Side-chain changes in a minibinder against a bacterial DUF2384 domain-containing protein

Target, the DUF2384 domain-containing protein: MASDWETLQTKLSERFGGDMDYDTMLFMIGLNELGKPFRKYKKDEKLEVMHVAICTLLEPFGFYEFMGKDEEGWPHWNLKENLPHLDPKQQNKLIIDAMIDYFKKGEFI

Starting binder, 65 residues: NNETIPEQLEAILAFFREAEREDPGVDFSAAELEEIVAEAKKTGDEKDALMKLILVFVKYLKKNN

Here is the predicted structure of the unmutated complex.
Amino acid sequence: MASDWETLQTKLSERFGGDMDYDTMLFMIGLNELGKPFRKYKKDEKLEVMHVAICTLLEPFGFYEFMGKDEEGWPHWNLKENLPHLDPKQQNKLIIDAMIDYFKKGEFI
Amino acid sequence: NNETIPEQLEAILAFFREAEREDPGVDFSAAELEEIVAEAKKTGDEKDALMKLILVFVKYLKKNN
């Protein structure tokens, strides 16, 4: 049986015509939330875009609190206190579940 | 948020035209991407077209890292 990840990846790849790996999906989500400034990005900026995606995805689950945008328009979050400790495998599954919800809400799947 | 999609399509196409002009060896054709957007306008599929172009954009950024 296909995993939830494989199902999501297949649906998006078939609909949009390209391979959709994990970091590509995060980058797309981050760009969507930033308002999609279409320019070249430095390596550290690409990581910041993916961080925006993770915070956006996990905020509804109580992990992050939105703190507003800085002078350059970048959103910032604080990690909430007293959260359950998730190992990397558990965190990854949570992010994948949040991605599925994100693309469903956007009516892409 | 629908009122931003046509503006985003114009912005991403402008990026692709300039990127192709700067480097003719890119893995995309700005003309072909323009045709995708033009067809989507006819069929009302502009949201899907934007996501297709964003995928091309992300792959371009990953190659030029």

In the starting model, binder helix 3 lay across a hydrophobic patch formed by target Phe16, Met20, Phe27, Met28, Leu31 and Phe108, with target Arg15, Asp21 and Lys46 as polar partners. Binder helix 1 met the target loop running from Lys36 to Tyr41, and both helices touched that loop's Phe38. All structures and binding outcomes here were predicted, and none was measured. Each variant was built on the best design so far, the incumbent, and compared with it.

1. Alanine 11 to serine and isoleucine 12 to leucine, made together in helix 1, had a beneficial effect on predicted affinity. Ser11 only grazed target Phe38, where alanine had packed, while Leu12 kept its hold on that ring. Binder Gln8, Phe15 and Met51 gained contacts with target Phe38, Lys40 and Asn32, respectively, though binder Glu22 lost its salt bridge to target Lys40. The helix may have settled better against the loop, but neither change could be credited alone. Both were carried forward.

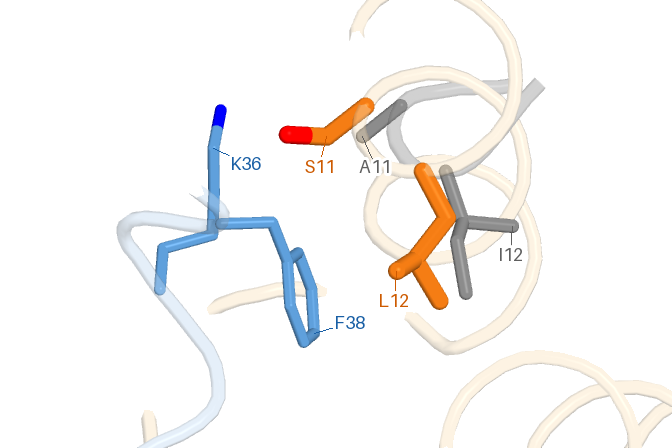
Alanine 11 to serine and isoleucine 12 to leucine beside target Lys36 and Phe38, with old side chains gray, new ones orange and target residues blue. Only one of the repeated predictions is pictured each time, with dashes for its possible hydrogen bonds; the description keeps to bonds found in a majority of the models.

2. With phenylalanine 15 to tryptophan in helix 1 and methionine 51 to valine in helix 3, predicted binding deteriorated sharply. Trp15 lay against target Phe38 and Arg39 instead of Arg39 and Lys40. Val51 kept target Phe16 and Phe108 but no longer reached Asn32, and binder Ile54 lost target Leu31 and Asn32. Either the larger ring or the shorter, branched valine could have disturbed the packing, and the pair was dropped.

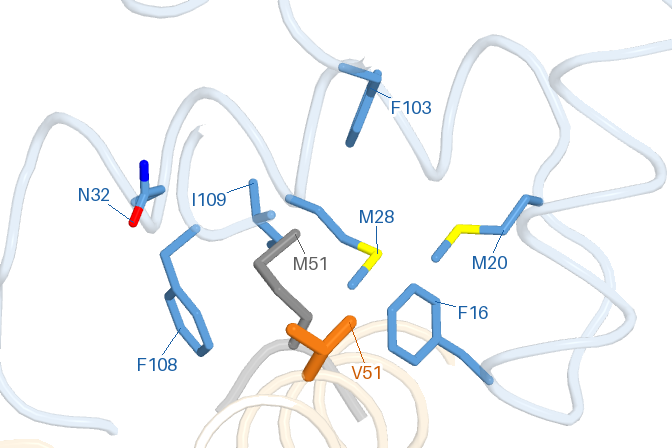
Methionine 51 to valine among target residues including Phe16, Met28, Asn32 and Phe108.

3. One would expect the phenylalanine 57 to lysine variant to bind far more weakly than the incumbent. From helix 3, the ring had nestled among target Leu31, Phe38, Arg39 and Tyr41. The lysine variant could not be placed reliably on the target, so its contacts were unknown. A charge probably suited this largely hydrophobic pocket poorly, and Phe57 stayed.

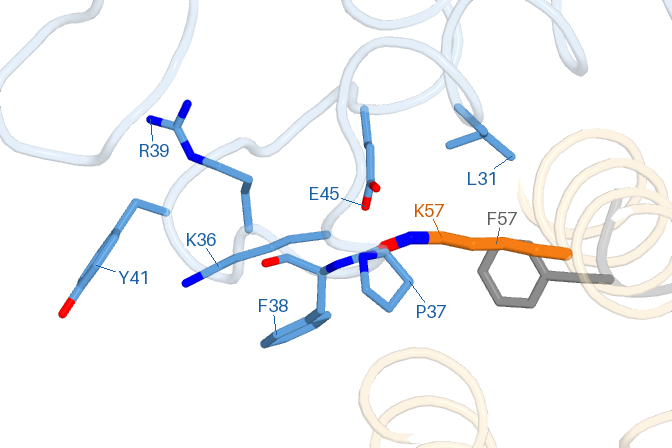
Phenylalanine 57 to lysine, with target Leu31, Phe38, Arg39 and Tyr41 among the residues shown.

4. The modelled effect of lysine 47 to isoleucine, in helix 3, was detrimental. Both side chains touched target Phe108, but only lysine could hydrogen bond to the backbone of target Gly106. Binder Met51 and Ile54 also lost contact with target Asn32. These losses apparently outweighed the return of the salt bridge from binder Glu22, so lysine was retained.

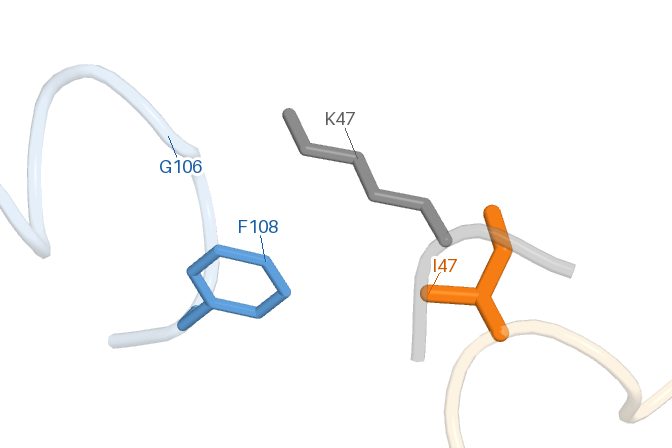
Lysine 47 to isoleucine next to target Gly106 and Phe108.

5. With leucine 55 to glutamine, midway along helix 3, computed binding fell below the incumbent's. Glutamine kept target Met20 and Met28 and traded Gly18 for Gly17, but lost Phe16. Binder Lys59 also gave up its hydrogen bond to the backbone of target Asp19. A flexible polar amide was probably poor cover for this greasy surface, and the change was discarded.

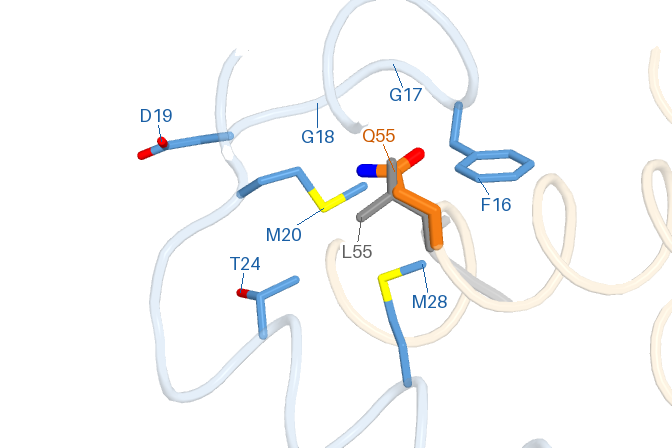
Leucine 55 to glutamine near target Phe16, Gly17, Met20 and Met28.

6. The lysine 62 to alanine variant was expected to bind more weakly. Near the end of helix 3, lysine had made a salt bridge with target Asp21 and a hydrogen bond to target Thr24. Alanine's methyl group could replace neither and found no lasting contact, which likely explained the decline. Lys62 was kept.

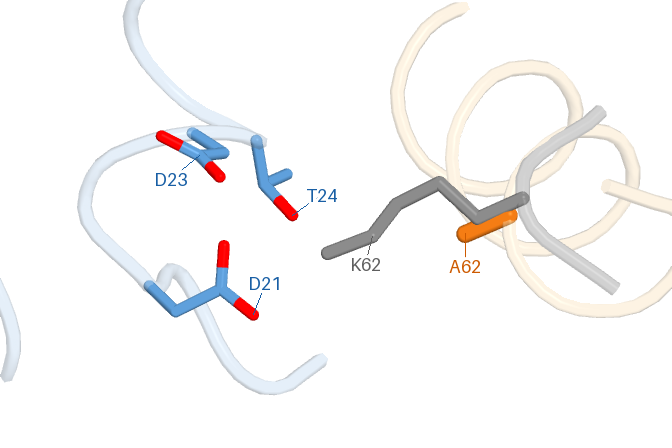
Lysine 62 to alanine opposite target Asp21, Asp23 and Thr24.

7. Phenylalanine 15 to tryptophan, this time alone, had no appreciable effect on predicted affinity. The larger ring held target Arg39 and let go of Lys40, and the incumbent stood. This pointed to Val51 as the main liability in variant 2, although a penalty specific to the combination remained possible.

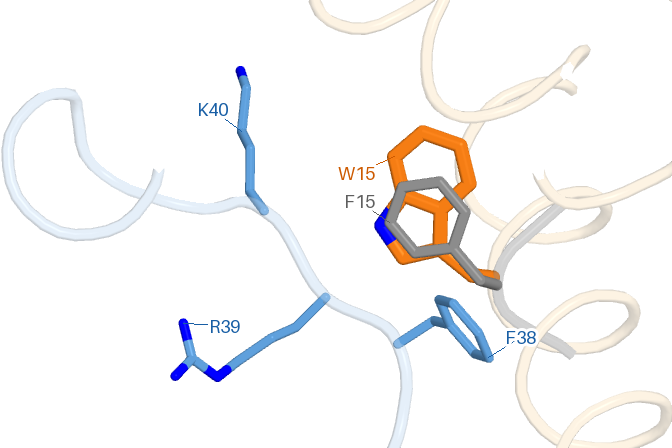
Phenylalanine 15 to tryptophan alongside target Phe38, Arg39 and Lys40.

8. With leucine 61 to aspartate, in helix 3, modelled binding improved over the incumbent. Leucine had rested against target Phe27, Lys40 and Tyr41, with a hydrogen bond from its backbone to target Lys46. Aspartate exchanged all of that for a salt bridge with the same lysine, while binder Phe57 picked up target Phe27 and binder Met51 reached target Phe103. A carboxylate seemed to suit this basic edge better than a hydrocarbon did. Asp61 was carried forward.

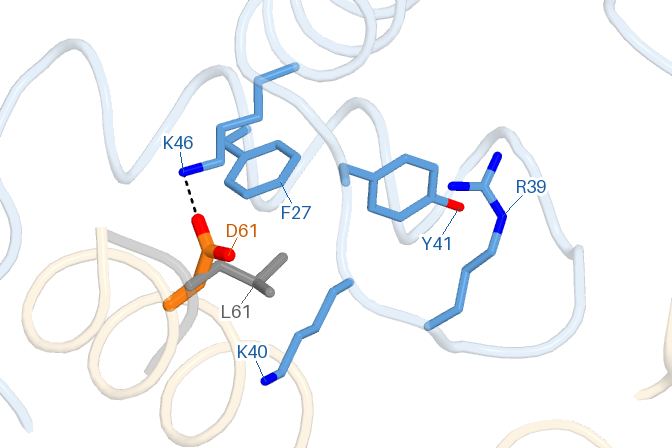
Leucine 61 to aspartate near target Phe27, Lys40, Tyr41 and Lys46.

9. One would expect weaker binding from the aspartate 48 to proline variant. Aspartate, early in helix 3, had formed a salt bridge with target Arg15, whereas proline merely brushed target Arg15, Phe16 and Phe108. The missing charge pair was the simplest explanation, though proline, which lacks a backbone NH, may also have strained the helix. Asp48 stayed.

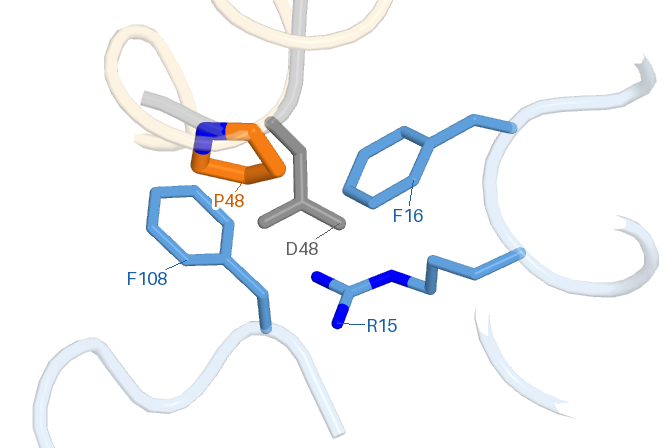
Aspartate 48 to proline beside target Arg15, Phe16 and Phe108.

10. The predicted effect of serine 11 to valine, in helix 1, was strongly detrimental. In the current incumbent, serine hydrogen bonded to the backbone of target Phe38. Valine instead pressed against target Pro37 and Phe38, and the binder's first three residues lost hydrogen bonds to the backbones of target Glu71, Leu34 and Gly35. Since alanine had also managed without a hydroxyl, crowding by the branched side chain probably added to the cost. Serine was retained.

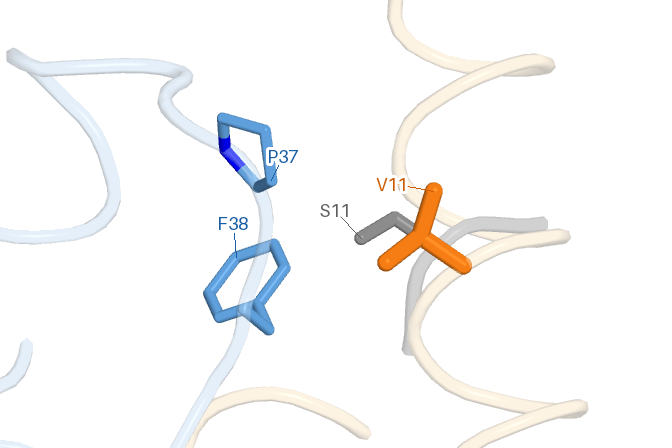
Serine 11 to valine next to target Pro37 and Phe38.

11. With glutamate 3 to tyrosine, in the N-terminal loop, computed binding held steady. Both residues leaned on target Pro37 and made a backbone-to-backbone hydrogen bond with target Gly35. Such a bond needs no particular side chain, which may explain the tolerance. The change was not adopted.

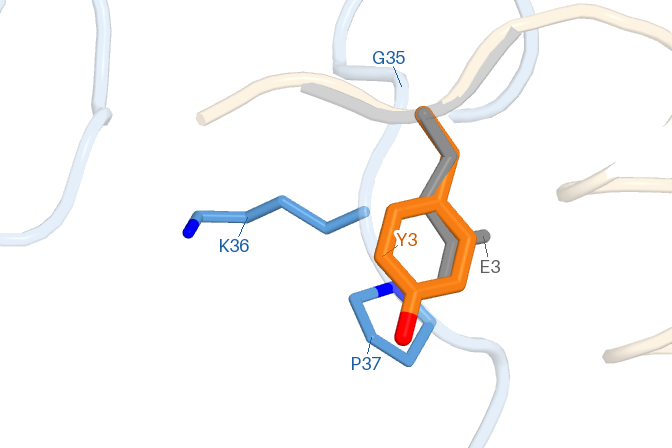
Glutamate 3 to tyrosine by target Gly35, Lys36 and Pro37.

12. The leucine 55 to tyrosine variant was expected to bind more tightly than the incumbent. Tyrosine preserved leucine's contacts with target Phe16, Gly18, Met20 and Met28, added Thr24, and hydrogen bonded to the backbones of target Gly18 and Asp19. Unlike glutamine, it offered a polar group without sacrificing hydrophobic coverage. That apparently outweighed the loss of the bond from binder Lys47 to target Gly106, and Tyr55 was carried forward.

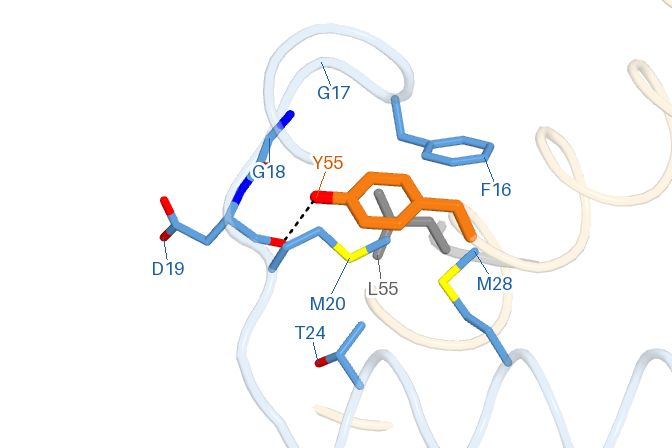
Leucine 55 to tyrosine among target Phe16, Gly18, Asp19, Met20, Thr24 and Met28.

13. Tyrosine 60 to aspartate, in helix 3, had essentially no effect on modelled affinity. Neither side chain made a persistent target contact, so this aspartate, unlike its neighbor at 61, gained no charged partner. A few hydrogen bonds shifted near the binder's N-terminus, and Tyr60 remained.

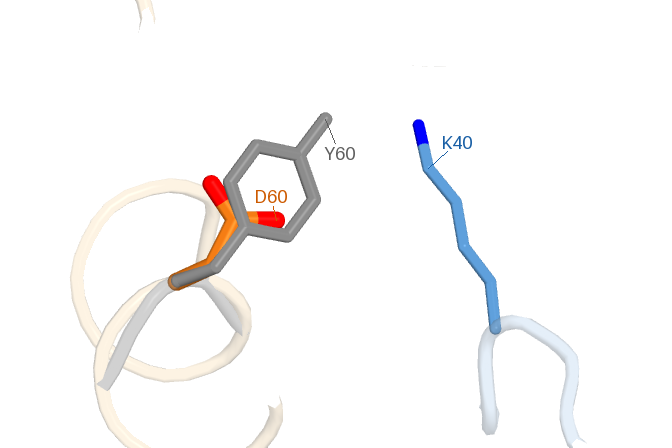
Tyrosine 60 to aspartate, shown with target Lys40.

14. With phenylalanine 15 to tyrosine, predicted binding stayed about level with the incumbent. Like tryptophan, tyrosine kept target Arg39 and lost Lys40, and its hydroxyl found no target partner. An aromatic face against the arginine seemed sufficient. Phe15 stayed.

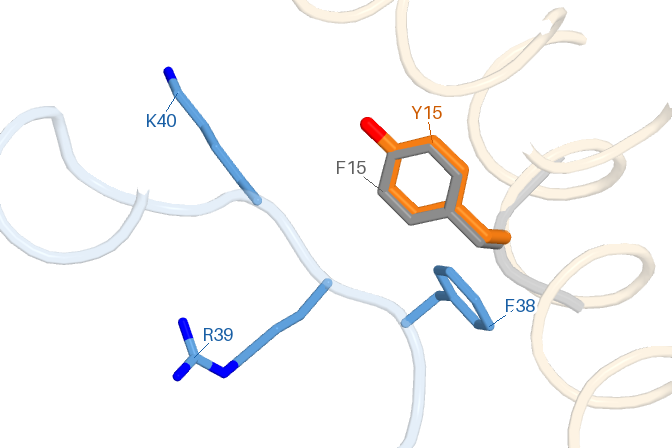
Phenylalanine 15 to tyrosine alongside target Phe38, Arg39 and Lys40.

15. One would expect the alanine 30 to valine variant to bind about as tightly as the incumbent. The position lay in helix 2, away from the interface, and neither residue engaged the target. Binder Asn2 lost a hydrogen bond to the backbone of target Gly73 at no evident cost. The change was left out.

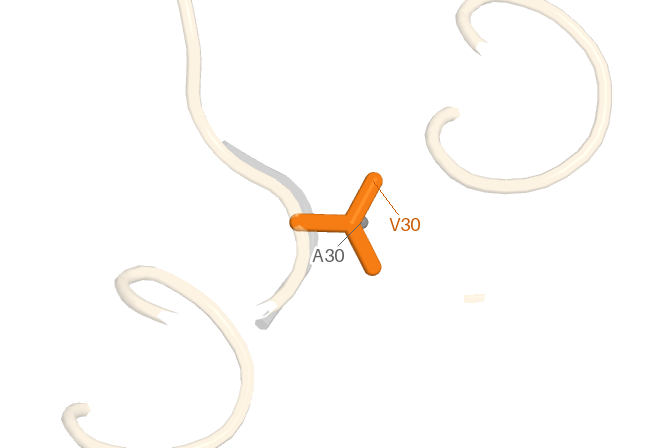
Alanine 30 to valine, with no target residue near enough to be drawn.

16. Leucine 50 to serine, in helix 3, had no clear effect on predicted affinity. Leucine had only skimmed target Asn32, and serine made no regular contact, so there was probably little to lose. The incumbent was kept.

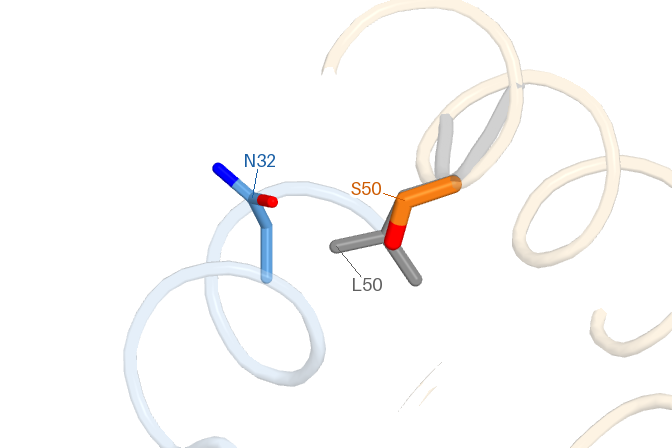
Leucine 50 to serine near target Asn32.

The best design overall was variant 12, which carried Ser11, Leu12, Tyr55 and Asp61. It was predicted to bind far better than the start, with a confidently modelled interface.

Final binder: NNETIPEQLESLLAFFREAEREDPGVDFSAAELEEIVAEAKKTGDEKDALMKLIYVFVKYDKKNN

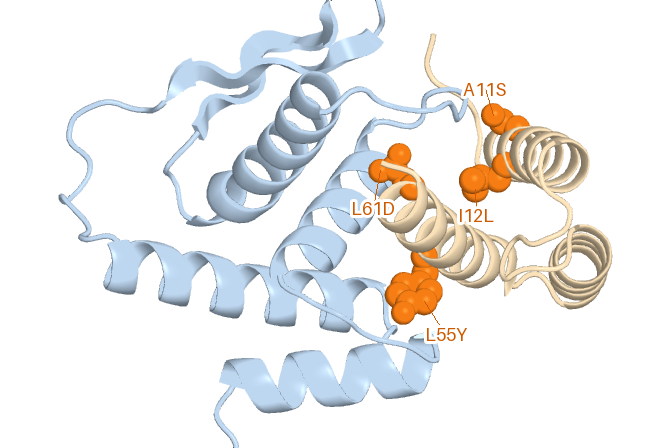
The whole final complex, with the target pale blue, the binder pale orange and side chains that differ from the start as orange spheres.

The predictions favored a binder whose helix 3 presented a hydrophobic center with charges at either end. The center called for phenylalanine at 57, tyrosine at 55 to combine packing with bonds to the target backbone, and probably the long, flexible methionine at 51. Binder Ile54 and Val58 also packed there but were never varied. At the ends, binder Asp48, Asp61 and Lys62 paired with target Arg15, Lys46 and Asp21, respectively. Lysine was preferred to isoleucine at 47, although its hydrogen bond was absent from the final model.

On binder helix 1, the models favored a small residue at 11, with Ser11 and Leu12 together beside target Phe38, and accepted any of the three aromatics tried at 15. Binder positions 3, 30, 50 and 60 tolerated their changes without gain. The changes to avoid were lysine at 57, valine at 11 and probably at 51, glutamine at 55, and those that removed the salt bridges at 48 and 62.